# Tuning a minibinder against a Tox-REase-7 domain protein

The target is a Tox-REase-7 domain-containing protein from Skermanella stibiiresistens, possibly just one domain of it. Its site combines a largely hydrophobic surface of strands and helix with neighbouring loops.

Target sequence: MTVSLNKRFGDAFEAAALSAIRSVVKKTRSYSHALRRITYPDARTDTFLAEVKSGAEVTLTPQIAAQLSIAKEEGLLYYLVVNMQTQVAPEVLARISSHAPSGAEGVAKGMVVRFETSSGKFFRY

Starting binder, 85 residues: ESEEERRRRRQDRFMREFRRALSDVRNRRGKNTLRAARFIFILFRLDFSDEDEVDFDFDSDSDSEEELDRLDREFRRFYRRVRRR

Computed backbone of the complex, before any changes:
């Protein structure tokens, strides 16, 4: 029960958030030149990249680092969608800013947002 | 280029993405495309306003012309508002 419940909870969140997100975009192979790494963001448009994470904690993994790099390289906004309880590591938060000053190195323009499955509401982190 | 010019270009890109998604709904009547338009609008509101939360309590599976027109009007009203700031 407990293991199945934890997996089912994460899957339900991802399904709801991805349903809202992936109806916008086709999955697109993306490449970070700076990190020499391929990644597949959950959503990509001509305007933004978006990634959905349902875990308890989000850290600066190679996947997220590559996505941030791609967003900066290509002039895209970056949105990280998490659940209401997810803790995003300070090192990830520091690399995403809606008000980044000009010339801020290593910072992607964008936002971390929360999604509450029960209400269907999005919140600022 | 100034920070205000970059901000306006990002707003214009959101308008184009939203209009594309809305046009796809009208031409294909797909449920997923309506949710895409709503998601684009949610991100736009959170990114370009002082609001801390956004709620769309309408049934996202509706694709009637009345609902599409309402969503379009709401987006355009919001776009004009943030453009003036």
């Amino acid at each position: 029960m407990t293991v199945s419940l934890n997996k089912r909870f994460g899957d339900a969140f991802e399904a709801a958030a991805l349903s809202a997100i992936r109806s916008v975009v086709k999955k697109t192979r993306s490449y970070s030149h700076a990190l020499r790494r391929i990644t597949y963001p959950d959503a990509r448009t001509d305007t933004f990249l978006a990634e959905v994470k349902s875990g308890a904690e989000v850290t600066l993994t190679p996947q997220i680092a590559a996505q941030l790099s791609i967003a900066k390289e290509e002039g895209l906004l970056y949105y990280l969608v998490v659940n209401m309880q997810t803790q995003v590591a300070p090192e990830v938060l520091a690399r995403i800013s809606s008000h980044a000053p000009s010339g801020a190195e290593g910072v992607a323009k964008g936002m971390v947002v929360r999604f509450e499955t029960s209400s269907g509401k999005f919140f600022r982190y | 280029e100034s920070e205000e010019e970059r901000r306006r270009r990002r707003q214009d890109r959101f308008m184009r993405e939203f209009r594309r998604a809305l046009s796809d709904v009208r031409n294909r009547r797909g449920k997923n495309t309506l949710r895409a338009a709503r998601f684009i609008f949610i991100l736009f509101r959170l990114d370009f306003s002082d609001e801390d939360e956004v709620d769309f309590d309408f049934d996202s599976d509706s694709d009637s012309e009345e609902e599409l027109d309402r969503l379009d009007r709401e987006f355009r009203r919001f776009y004009r508002r943030v453009r003036r700031r």

Structures and effects on binding are all computed here, with no experiment behind them. Each candidate is compared with the parent, the best design so far, and all mutations are in the binder.

## T33N+R35E

Problem: What does T33N+R35E, in helix 2, do?

Solution: It is expected to reduce affinity. R35 hydrogen-bonds to target S19, whereas E35 only grazes target A20. Position 33 stays marginal, so the lost bond is a plausible cause.

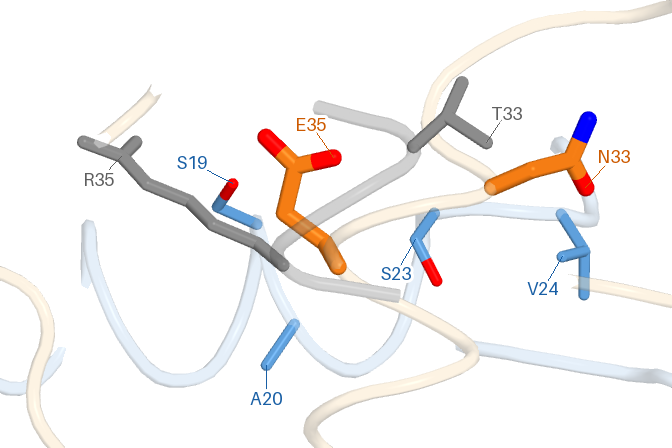
T33N+R35E near target S19, A20, S23 and V24, with old side chains gray, new ones orange and target residues blue. Throughout, dashed lines are the polar contacts of just the one model drawn; the text counts only contacts that most of the models share.

## E3N+E51D

Problem: How does E3N+E51D, in helix 1 and a loop, fare?

Solution: It scores below the parent. Position 3 has no steady contact either way, and D51 retains the backbone hydrogen bond to target R124. The contacts leave this unexplained.

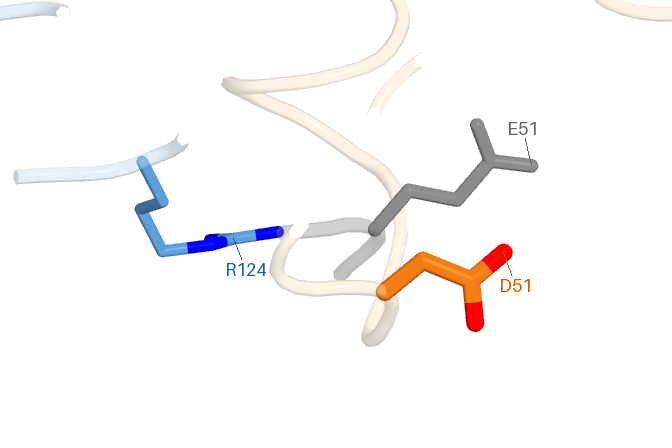
E51D beside target R124.

## N32E+F58I

Problem: What follows from N32E+F58I, in helix 2 and a loop?

Solution: The candidate is predicted to bind more tightly and becomes the parent. E32 turns a glancing contact with target S23 into packing and a backbone hydrogen bond. Unlike the unengaged F58, I58 rests against target F115 and G120. Either gain could be responsible.

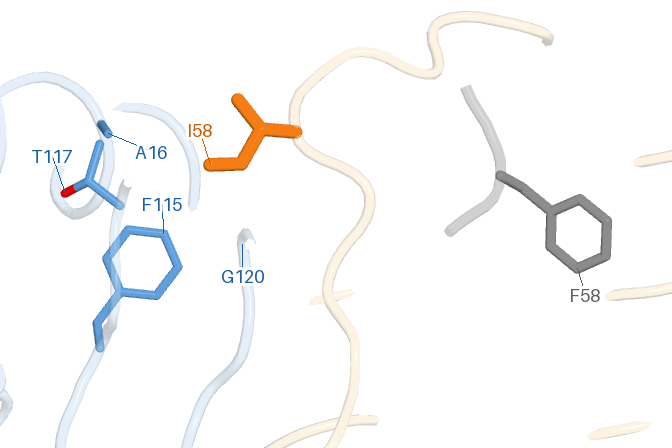
F58I near target F115 and G120, with the old binder laid onto the new pose.

## R35E+D50T

Problem: How does R35E+D50T, in helix 2 and the following loop, compare?

Solution: It is expected to be a weaker binder. E35 gives up arginine's hydrogen bond to target S19 and packing against A20, while position 50 remains peripheral. Suspicion again falls on R35E, though it is not isolated.

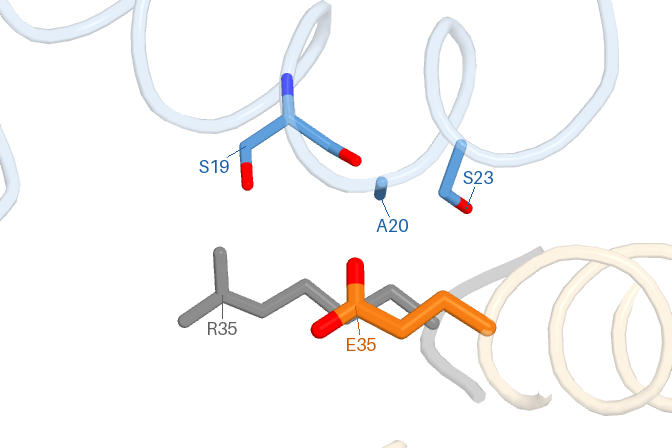
R35E beside target S19, A20 and S23.

## R6N+L46A

Problem: What happens with R6N+L46A, in helices 1 and 2?

Solution: It scores far below the parent, and no reliable binding arrangement emerges. R6 has no steady contact in the parent, but L46 lies against target V113 and hydrogen-bonds through its backbone to target R124. Alanine probably leaves this hydrophobic patch underfilled.

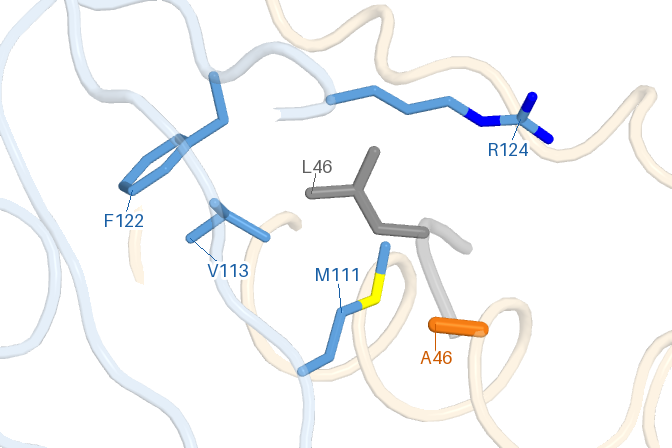
L46A among target M111, V113, F122 and R124.

## E17D

Problem: What does E17D, shortening an acid in helix 1, change?

Solution: It is expected to enhance affinity and is carried forward. E17 touches target T45 and hydrogen-bonds to the backbone of D46; D17 instead hydrogen-bonds to target T45 and T47. The shorter reach seems to suit these threonines, although the negative charge of target D46 remains close. Binder E3 also gains contacts with target P101 and S102.

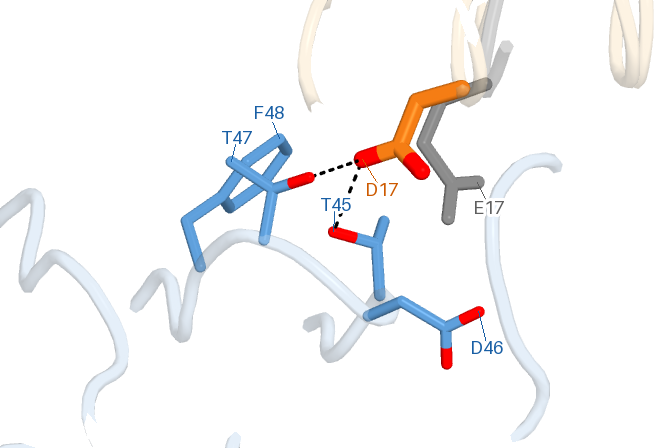
E17D beside target T45, D46 and T47.

## R6K+L46R

Problem: Where does R6K+L46R, in helices 1 and 2, land?

Solution: It is predicted to bind far more weakly and cannot be placed confidently on the target. In this parent, R6 meets target S102 and L46 meets target V113. Since R6K preserves charge, the likelier cause is forcing a charged arginine into leucine's hydrophobic surroundings.

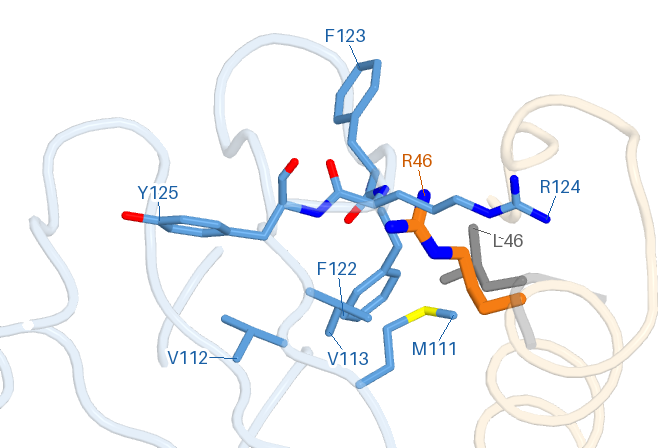
L46R near target M111, V113 and R124, with the variant laid onto the parent's pose.

## R35Y+F39V

Problem: What is the effect of R35Y+F39V, both in helix 2?

Solution: The pair is expected to reduce affinity greatly. F39 spans target A20, I21, F48, A50, V81 and F122, but V39 reaches only A20 and I21. Y35 also loosens contact with target A20. Losing the phenylalanine ring probably matters most.

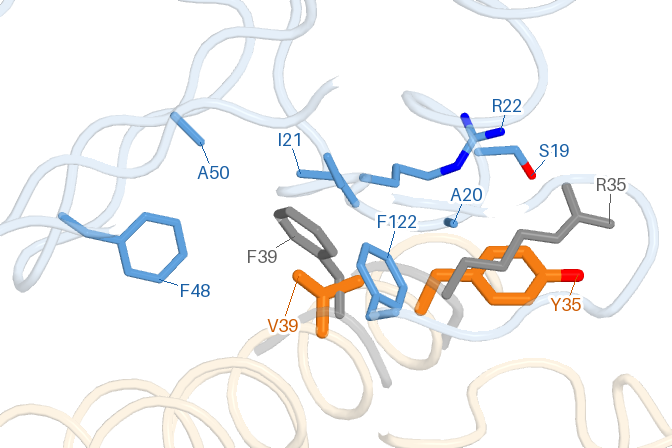
R35Y+F39V near target A20, I21, F48 and F122.

## E32Y+T33S

Problem: How do the helix 2 neighbours E32Y+T33S perform?

Solution: The candidate scores about level with the parent, which stays. Y32 trades contact with target S23 for V24 and V25, while S33 hydrogen-bonds to the backbone of target S23, which T33 only brushes. Gains and losses may cancel.

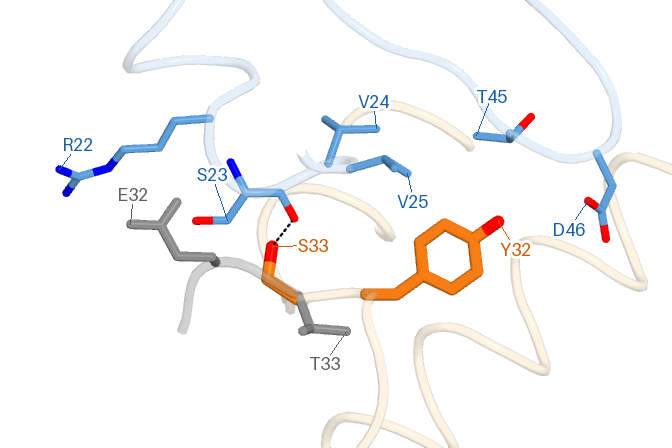
E32Y+T33S near target S23, V24 and V25, with the old binder laid onto the new pose.

## A36R+L43M

Problem: What comes of A36R+L43M, also in helix 2?

Solution: Weaker binding is predicted. A36 nestles against target S23 and V24, whereas R36 only skims target V25, R44 and T45, suggesting that arginine is too bulky. M43 keeps target Y79 but exchanges F48 for F122, which may also cost something.

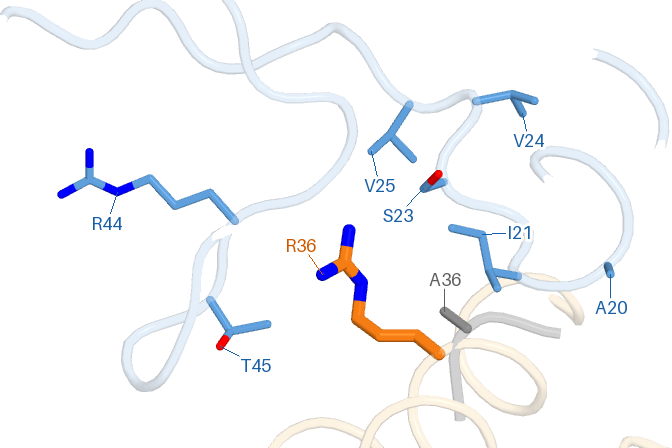
A36R near target S23, V24, V25, R44 and T45.

## D47Q+D57G

Problem: What does D47Q+D57G, removing acids from helix 2 and a loop, do?

Solution: It scores above the parent and replaces it. Q47 retains the hydrogen bond to target Y79 and contact with M111, and binder L46 now reaches target M111 too. G57 grazes target G120, where D57 has no steady contact. A neutral amide may suit the hydrophobic surroundings of position 47 better, though glycine's flexibility could contribute.

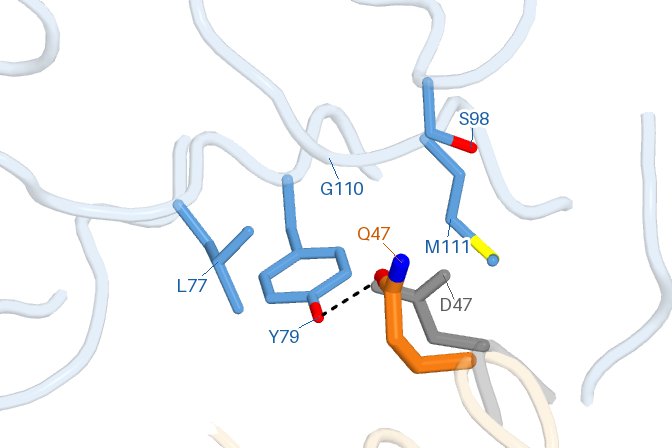
D47Q beside target L77, Y79 and M111.

## R10L+I42V

Problem: How does R10L+I42V, in helices 1 and 2, turn out?

Solution: This is expected to be a stronger binder and becomes the parent. L10 keeps contact with target L77 but drops arginine's contact with target K109, plausibly relieving repulsion between positive charges. V42, like I42, meets target F122. Elsewhere, binder R6 gains target G103, E105 and V107, while binder E32 loses target S23.

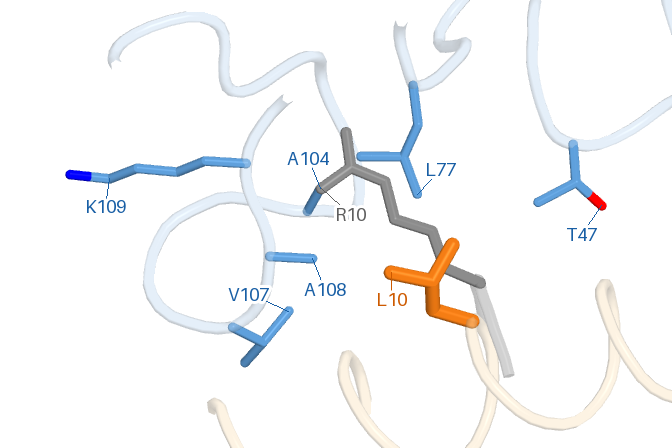
R10L near target L77, V107 and K109.

## F39D+E51T

Problem: What results from F39D+E51T, in helix 2 and the following loop?

Solution: Far weaker binding is predicted. D39 retains only target I21 from phenylalanine's broad hydrophobic cluster, while T51 preserves the backbone bond to target R124. As with valine, lost ring packing is the likely cause, here compounded by charge.

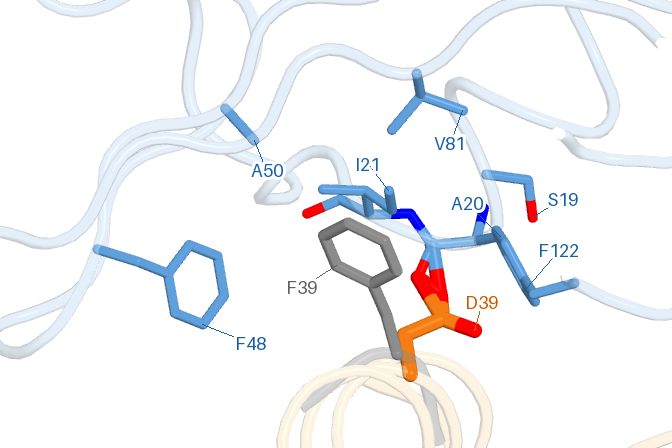
F39D among target I21, F48, A50, V81 and F122.

## D17E+L46I

Problem: How does the conservative pair D17E+L46I, in helices 1 and 2, compare?

Solution: It scores below the parent. E17 keeps a hydrogen bond to target T47 but loses the one to T45. I46 preserves leucine's contacts and adds packing against target R124. The earlier E17D result points to position 17, without clearing isoleucine.

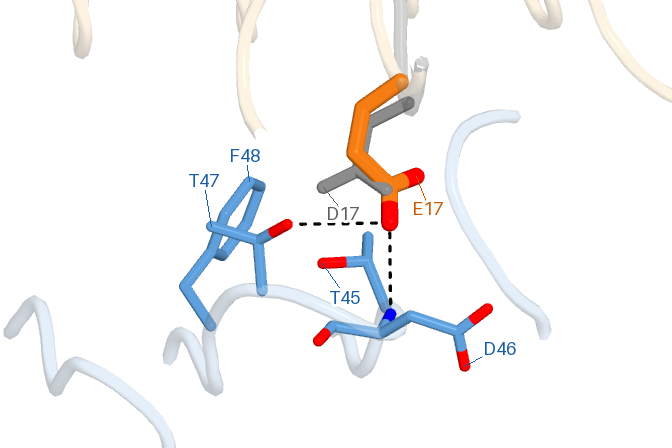
D17E beside target T45, D46 and T47.

## I40V+I58A

Problem: What happens when I40V+I58A trims helix 2 and a loop?

Solution: Predicted affinity is about unchanged, and the parent stays. V40 still meets target F48, while A58 loses contact with target F13 and G120. Those loop contacts may contribute little, or binder L10's new contact with target A104 may compensate.

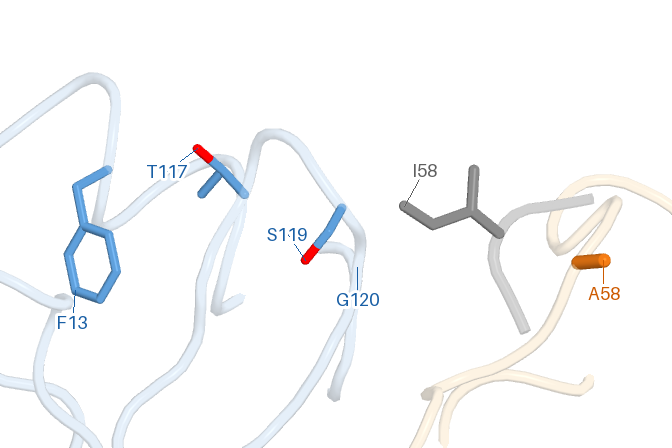
I58A near target F13 and G120.

## R6H+V54G

Problem: What does R6H+V54G, in helix 1 and the strand, bring?

Solution: It is expected to reduce affinity. H6 touches target G103 and A104 but loses V107 and the hydrogen bond to the E105 backbone. G54 maintains backbone pairing with target F122, although glycine may make the strand less stable.

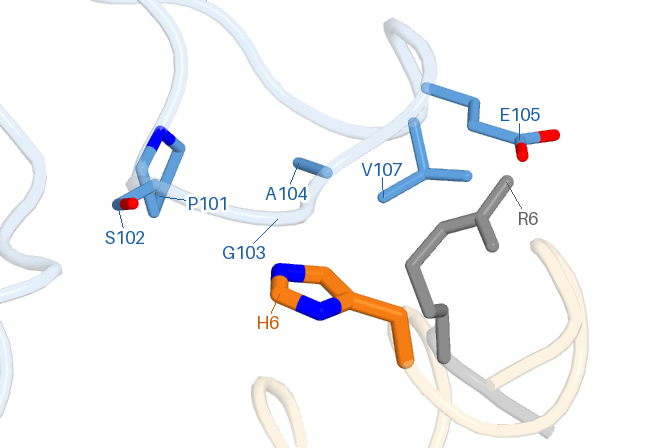
R6H near target G103, A104, E105 and V107.

## What this target wants

The best design carries R10L+E17D+N32E+I42V+D47Q+D57G+F58I. It scores far above the start, with a confidently predicted interface.

Final sequence: ESEEERRRRLQDRFMRDFRRALSDVRNRRGKETLRAARFIFVLFRLQFSDEDEVDFGIDSDSDSEEELDRLDREFRRFYRRVRRR

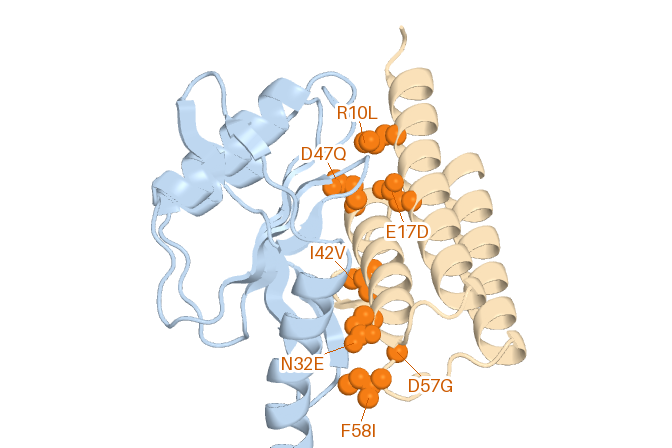
The final complex, with the target pale blue, the binder pale orange and side chains that differ from the start as orange spheres.

The predictions favor a hydrophobic centre: aromatic binder F39 against target I21, F48, V81 and F122, and binder L46 against target M111 and V113. Binder F14 and L43 add packing on target F48 and Y79. Every large drop involves a small or charged replacement at 39 or 46, though always alongside another mutation.

Around that centre, they favor a short acid at binder position 17 for target T45 and T47. Paired mutations more tentatively support leucine at binder position 10, a neutral amide at 47, a small residue at 36 and arginines at 6 and 35. Binder D52, V54 and F56 pair through their backbones with target R124, F122 and G120.

The changes to avoid, by these predictions, are shrinking or charging the hydrophobic anchors, lengthening the acid at 17 and, probably, placing glutamate at 35.